# Mutating a minibinder against ribose-5-phosphate isomerase B

The target is bacterial ribose-5-phosphate isomerase B.

Target sequence: MIMVMAADHGGYELKNAIKKHLQERGGFQILDLGTNDGEAVDYPEYGKACGDAVASGKAELGIVCCGSGVGISIAANKVKGVRCALCYSEEIARLAKQHNNANILAFGGRMTAPEEACKMVDIWLDTEWAGLTQERHARRVAQLDAL

Starting binder sequence: QLSKKERKRAKVRRRYFRLLASYASQNGFSEEAQQALLAAAAGSPEDIERFFREHADEINGEAIQSIRFWLSLMEEELRQ

Co-folded model of the target and the binder:
């Protein structure tokens, strides 16, 4: 499975911490689009590139990071077929998969400690999409994808 | 008409070349490799494959896949 990852300068350290965690966990080849240093870049290009990778099927899942996570999540969600969840808690990580089949998580590098984000990623990866057995969730996600 | 299309394509190329240059710098490419990448991106698909072969000691498989993906986005945008 391929995980695409992208971040601006406010999120790259968190992105890299999550990348290291995923490499240790195993099960993903990482498509890391950058950024990888603190030099300022524009998050919309990175969020969109991550979204394009997921929407095209190049990657199965994605993770994006900026300072707060908000801007890059908006950018990713501009891509048709992306379901990016801005994730600030373990409960959100679980529900984002379980109810919304989120295919991208967004984190804020200034907001979430690396160990907490890694735990949230594990929860998201380990939670089953409820739409496989509950029609209402499958219906609502299909409506999102049709927009 | 033709001039407008050429200006649009040039803007797309400049944007992606900045992204590729940033990517290369952030991943520790030598200045020579960074310039070679941009020259190859301005050229043919064969120029890109030659670049990867000529810099195989410096560029790992992960970086190759990321560069190919950025280039594919540029090519898609250039088509419209």
């Amino acid at each position: 499975m391929i995980m695409v990852m992208a971040a601006d300068h406010g999120g790259y350290e968190l992105k890299n911490a999550i990348k290291k965690h995923l490499q240790e966990r195993g099960g993903f080849q990482i498509l890391d689009l950058g950024t990888n240093d603190g030099e300022a870049v524009d998050y919309p290009e990175y969020g969109k590139a991550c979204g394009d990778a997921v929407a095209s099927g190049k990657a199965e899942l994605g993770i994006v990071c900026c300072g707060s996570g908000v801007g890059i999540s908006i950018a990713a969600n501009k891509v048709k077929g992306v379901r990016c969840a801005l994730c600030y808690s373990e409960e959100i990580a679980r529900l984002a998969k379980q109810h919304n089949n989120a295919n991208i998580l967004a984190f804020g590098g200034r907001m979430t400690a690396p160990e907490e984000a890694c735990k949230m990623v594990d929860i998201w990866l380990d939670t089953e999409w409820a739409g496989l057995t509950q029609e209402r969730h499958a219906r609502r996600v299909a409506q999102l994808d049709a927009l | 008409q033709l001039s407008k299309k050429e200006r649009k394509r040039a803007k797309v190329r400049r944007r992606y070349f900045r992204l590729l240059a940033s990517y290369a710098s952030q991943n520790g490419f030598s200045e020579e490799a960074q310039q070679a990448l941009l020259a190859a991106a301005a050229g043919s698909p064969e120029d890109i494959e030659r670049f990867f072969r000529e810099h195989a000691d410096e560029i790992n498989g992960e970086a190759i896949q990321s560069i190919r993906f950025w280039l594919s986005l540029m090519e898609e945008e250039l088509r419209q």

All structures here, and all gains, losses and neutral effects, are computed estimates rather than measurements.

## 1. G61→E

Binder G61, in helix 4, has no lasting contact with the target. Predicted binding is essentially unchanged. The glutamate finds no partner either, and the starting design is kept.

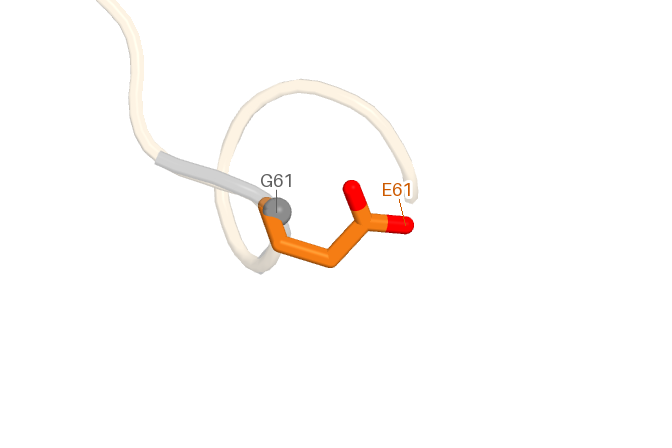
G61→E, with no target residue near enough to draw; close-ups show old side chains in gray, new ones in orange and target residues in blue. Dashes in these pictures mark polar contacts in a single prediction; the discussion ignores those that don't recur across predictions.

## 2. W70→L

Binder W70, in helix 4, lies against target L33, Y46 and A49 and hydrogen-bonds to the L33 backbone. The mutation is expected to reduce affinity. Leucine keeps only the packing with L33, probably because it is too small to span the patch that the indole covers.

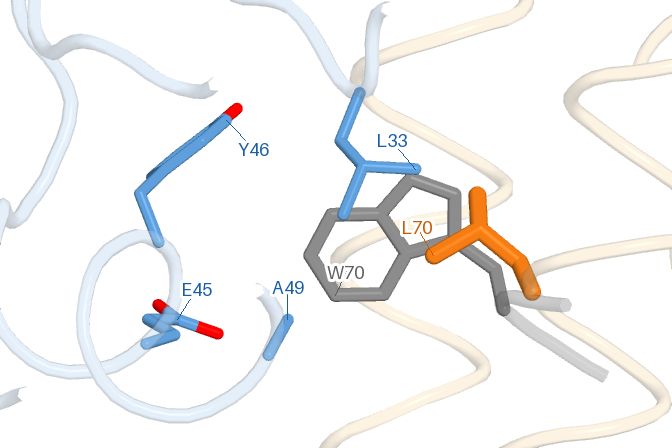
W70→L beside target L33, E45, Y46 and A49.

## 3. E62→K + F69→E + W70→I + E76→R

Besides W70, this candidate changes binder E62, which forms a salt bridge with target K19; F69, which rests on target L31, L33, A53 and K58; and E76, which has no regular partner. Predicted binding is greatly reduced, and the binder cannot be placed reliably. A charge on the hydrophobic patch, a broken salt bridge and a missing indole are all plausible causes, but none is isolated.

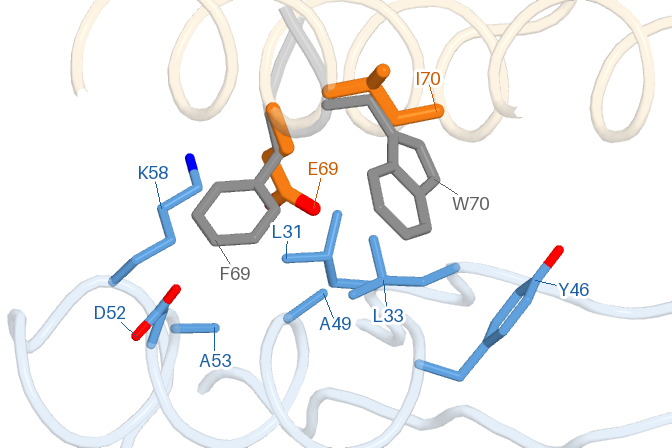
F69→E + W70→I, overlaid on the earlier pose, with target L31, L33, Y46, A49, A53 and K58.

## 4. W70→V

Valine replaces the binder tryptophan that covers target L33, Y46 and A49. This is expected to reduce affinity sharply. Valine only grazes L33. Together with the leucine result, this suggests that the penalty grows as the side chain's reach shrinks.

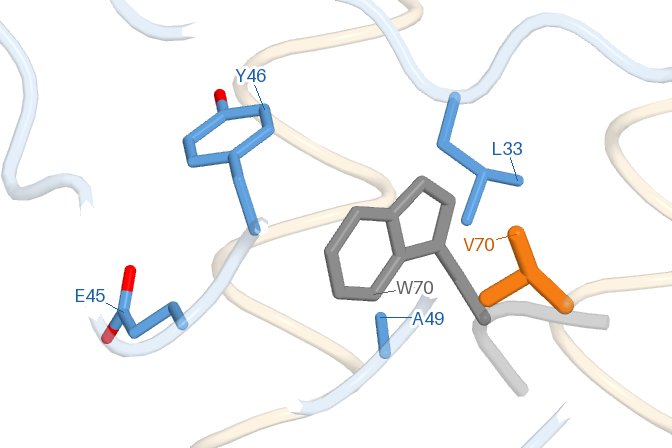
W70→V with target L33, E45, Y46 and A49.

## 5. Y23→D

Binder Y23, in helix 1, leans on target L33. With aspartate, predicted binding is strongly reduced. No dependable bound arrangement emerges, perhaps because a short, charged group is costly to strip of water beside a leucine. The starting design remains the best so far.

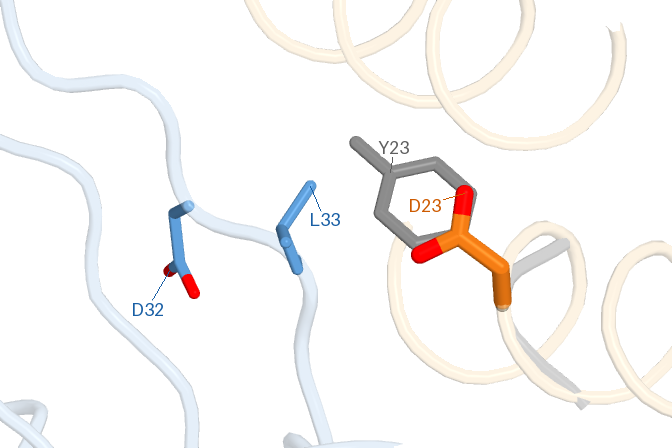
Y23→D, superimposed on the earlier pose, near target D32 and L33.

## 6. F69→L

Binder F69 contacts target L31, L33, A53 and K58. Leucine is expected to enhance affinity, making this the best design so far.

L69 keeps the same partners, while its helix 4 neighbors gain contacts: S72 meets target K58, L73 reaches target A53, and E76 forms a salt bridge with K58. The smaller hydrophobic side chain may let the helix settle more snugly, outweighing the lost salt bridge between binder R15 and target E45.

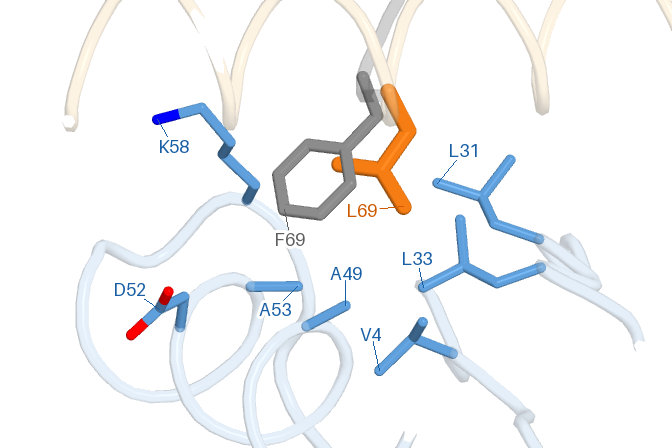
F69→L among target residues including L31, L33, A53 and K58.

## 7. K8→R + S22→R + Q26→N + S66→V

In binder helix 1, K8 has no stable partner, S22 brushes target V41 and Y46, and Q26 hydrogen-bonds to target T35 and the N36 backbone. In helix 4, S66 hydrogen-bonds to the target D32 backbone. Predicted binding is improved, and all four mutations join L69 in the best design so far.

R22 lies along target loop residues E39 and V41, forming a salt bridge with E39. N26 keeps the glutamine's hydrogen bonds and also bonds to target D37. V66 trades a polar contact for hydrophobic packing on target L31 and L33, while R8 stays unengaged. The new contacts could each help, though their shares are unknown. The gain comes even as binder Y23 loses contact with L33, and W70 loses its hydrogen bond and its contact with Y46.

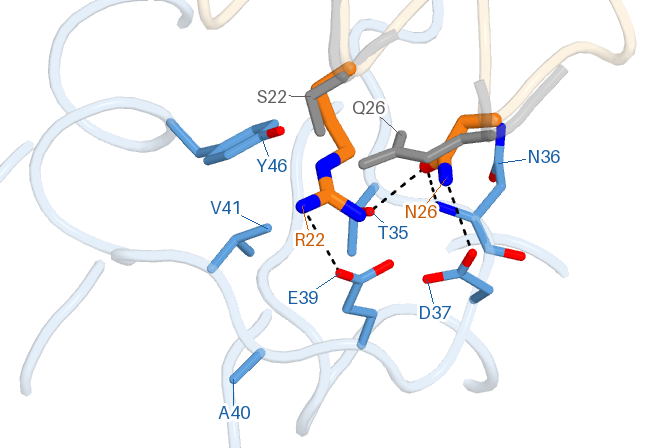
S22→R + Q26→N facing target T35, N36, D37, E39 and V41.

## 8. E77→K

Binder E77, in helix 4, forms a salt bridge with target K48 while sitting near the like-charged target D52. Reversing its charge is expected to reduce affinity greatly. Lysine pairs with D52 but now faces K48, as does binder R15, and binder L19, V66 and L73 each lose some packing. Crowded positive charges may be shifting the interface.

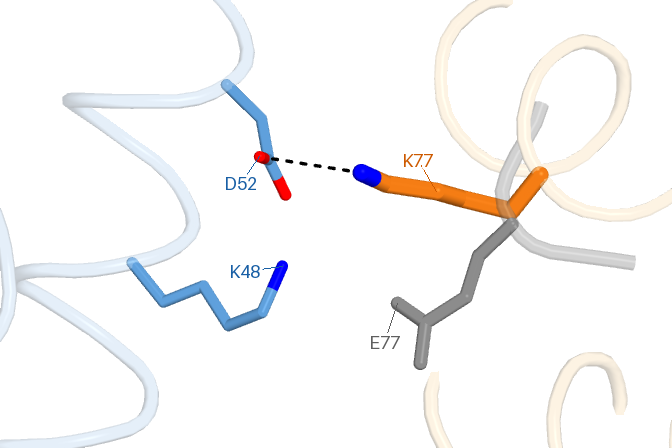
E77→K near target K48 and D52.

## 9. R22→T + N26→K + V66→N + E76→Y

Binder R22 and N26 hold the target loop from T35 to V41, V66 touches target L31 and L33, and E76 pairs with target K58. Predicted binding is much reduced.

T22 lets go of the loop, K26 retains only the bond to the target N36 backbone, and N66 makes only glancing contact. Y76 settles against target D52 and S56, without the salt bridge. These losses probably add up, though no single mutation can be blamed.

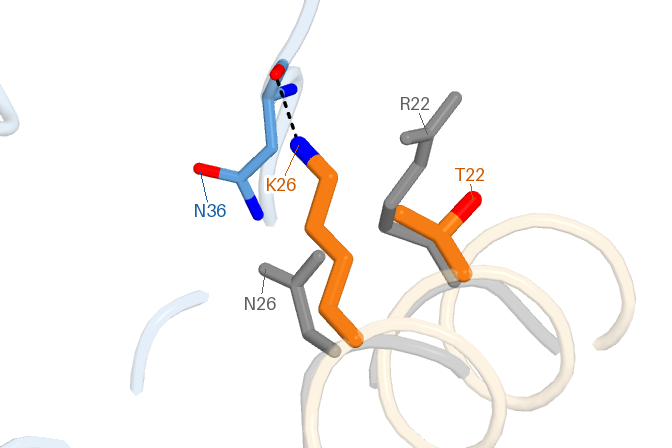
R22→T + N26→K near target N36, with the old binder overlaid on the new pose.

## 10. E77→A

Alanine removes the binder carboxylate that sits by target K48 and D52. Predicted binding is about the same, and E77 is kept. A77 makes no persistent contact, so the salt bridge appears dispensable, perhaps because repulsion from D52 offsets it. The lysine penalty in candidate 8 therefore more likely comes from what lysine adds than from losing glutamate.

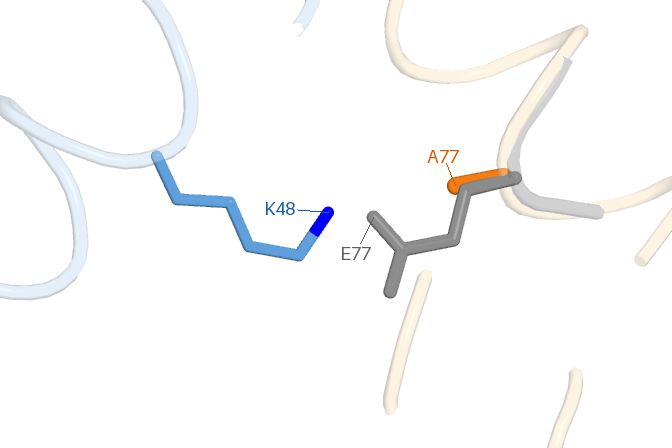
E77→A beside target K48.

## 11. E62→D + L69→N + W70→F + L73→F

Along binder helix 4, E62 engages target K19 and the D32 backbone; L69 touches target L31, A53 and K58; W70 covers target L33 and A49; and L73 meets target A49 and D52. The combination is expected to reduce affinity severely. The modelled complex is too uncertain for contacts to be read. Making position 69 polar while resizing its neighbors may spoil the hydrophobic fit.

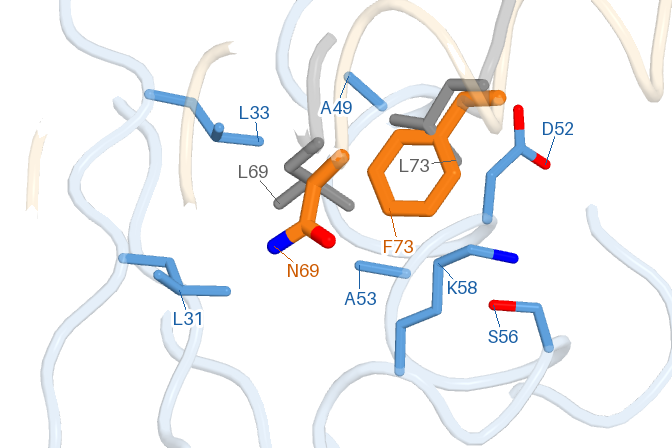
L69→N + L73→F with target L31, L33, A49, D52, A53 and K58.

## 12. R22→F + N26→Q + N27→D + S72→G

Binder R22 pairs with target E39, N26 bonds to target T35, N36 and D37, N27 skims N36, and S72 hydrogen-bonds to target K58. Predicted binding is reduced.

F22 preserves the packing on target E39 and V41 but cannot form a salt bridge. Q26 keeps the asparagine's contacts, D27 has no partner, and G72 scarcely reaches K58. Removing a positive charge and adding a negative one near an acidic loop may hurt, as may glycine's tendency to loosen a helix.

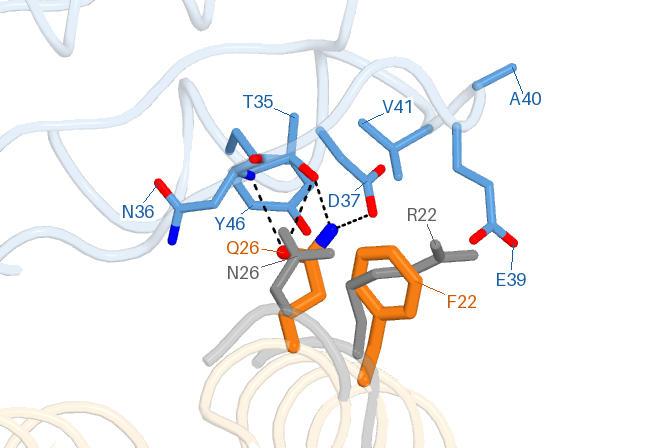
R22→F + N26→Q along target T35, N36, D37, E39 and V41.

## 13. L19→T

Binder L19, in helix 1, nestles against E45 and Y46 on a target helix. Threonine is expected to reduce affinity by a wide margin. It hydrogen-bonds to E45, but the packing disappears, along with the salt bridge from binder R18 to E45. A small polar group seems a poor substitute for leucine's nonpolar bulk here.

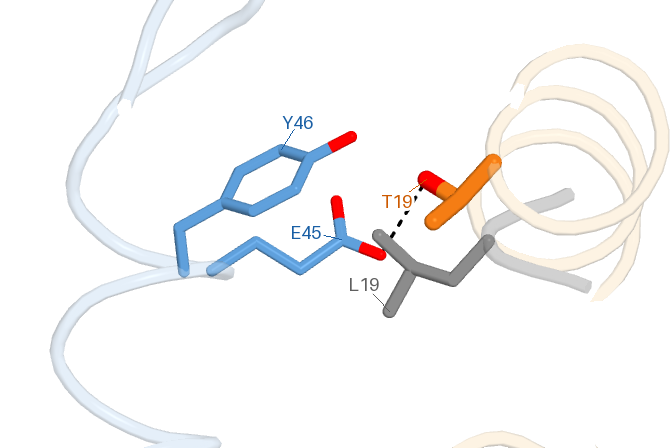
L19→T next to target E45 and Y46.

## 14. E32→A

Binder E32, in helix 2, does not engage the target. The mutation leaves predicted binding roughly unchanged and is not carried forward. Alanine makes no contact either. Binder R22 gains bonds to target T35, D37 and E39, a shift with no evident link to this mutation.

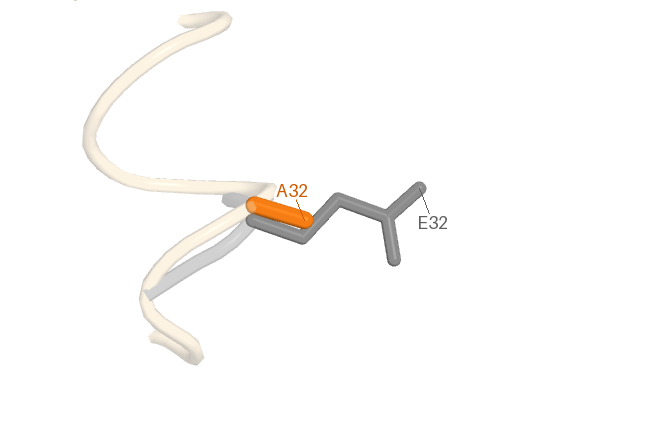
E32→A, with no target residue close enough to show.

## 15. E62→L

Binder E62 forms a salt bridge with target K19 and hydrogen-bonds to the backbone of target D32, despite their like charges. With leucine, predicted binding is reduced. L62 rests on target Q29 instead, which apparently cannot make up for the lost polar bonds, even though binder R22 again gains loop contacts.

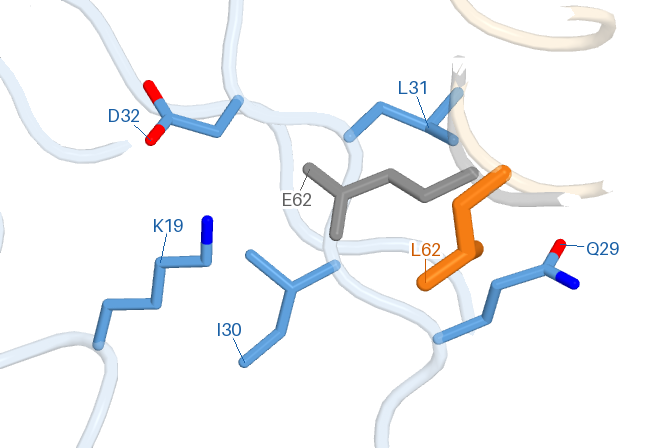
E62→L with target K19, Q29, I30, L31 and D32.

## 16. S72→T

Binder S72 touches target K58 and hydrogen-bonds to it. Little change in affinity is expected, and serine stays. Threonine only brushes K58, while binder R22 gains a salt bridge with target D37. The serine's bond may be minor, or its loss compensated.

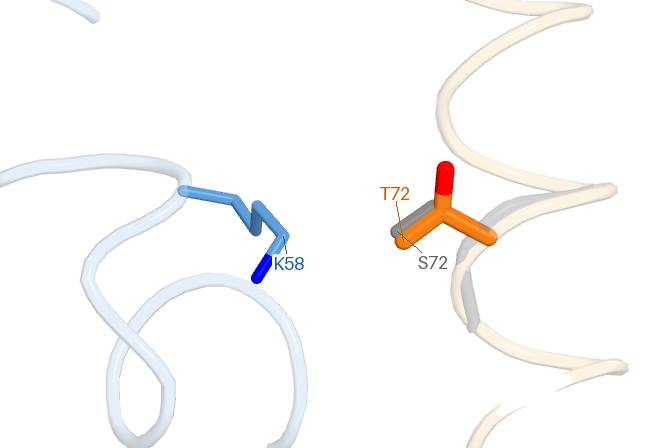
S72→T beside target K58.

## What the predictions favor

The best design overall is candidate 7, carrying K8→R + S22→R + Q26→N + S66→V + F69→L. Its predicted binding is greatly improved over the start, and its interface is modelled with confidence.

Final binder sequence: QLSKKERRRAKVRRRYFRLLARYASNNGFSEEAQQALLAAAAGSPEDIERFFREHADEINGEAIQVIRLWLSLMEEELRQ

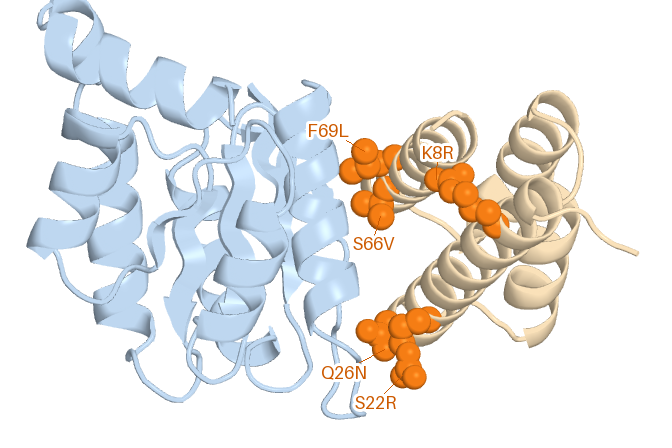
The final complex, with the target in pale blue, the binder in pale orange and side chains that differ from the start as orange spheres.

The predictions favor a hydrophobic face on binder helix 4, set against target L31, L33, A49 and A53. They prefer tryptophan at 70 and leucine over phenylalanine at 69, flanked by V66 and L73. On helix 1, they favor leucine at 19 against target E45 and Y46, and tyrosine over aspartate at 23.

Polar contacts surround this core. Glutamate at binder position 62 suits target K19, while binder R22 and N26 offer positive charge and hydrogen bonds to the acidic target loop. Those two and V66 are supported only as part of a group. Binder positions 32 and 61 tolerate the changes tried, as does 72 with threonine and 77 with alanine.

The changes to avoid, by these predictions, are shrinking binder W70, putting small polar or charged residues on the hydrophobic face, replacing E62 with leucine, and placing lysine at 77 beside target K48.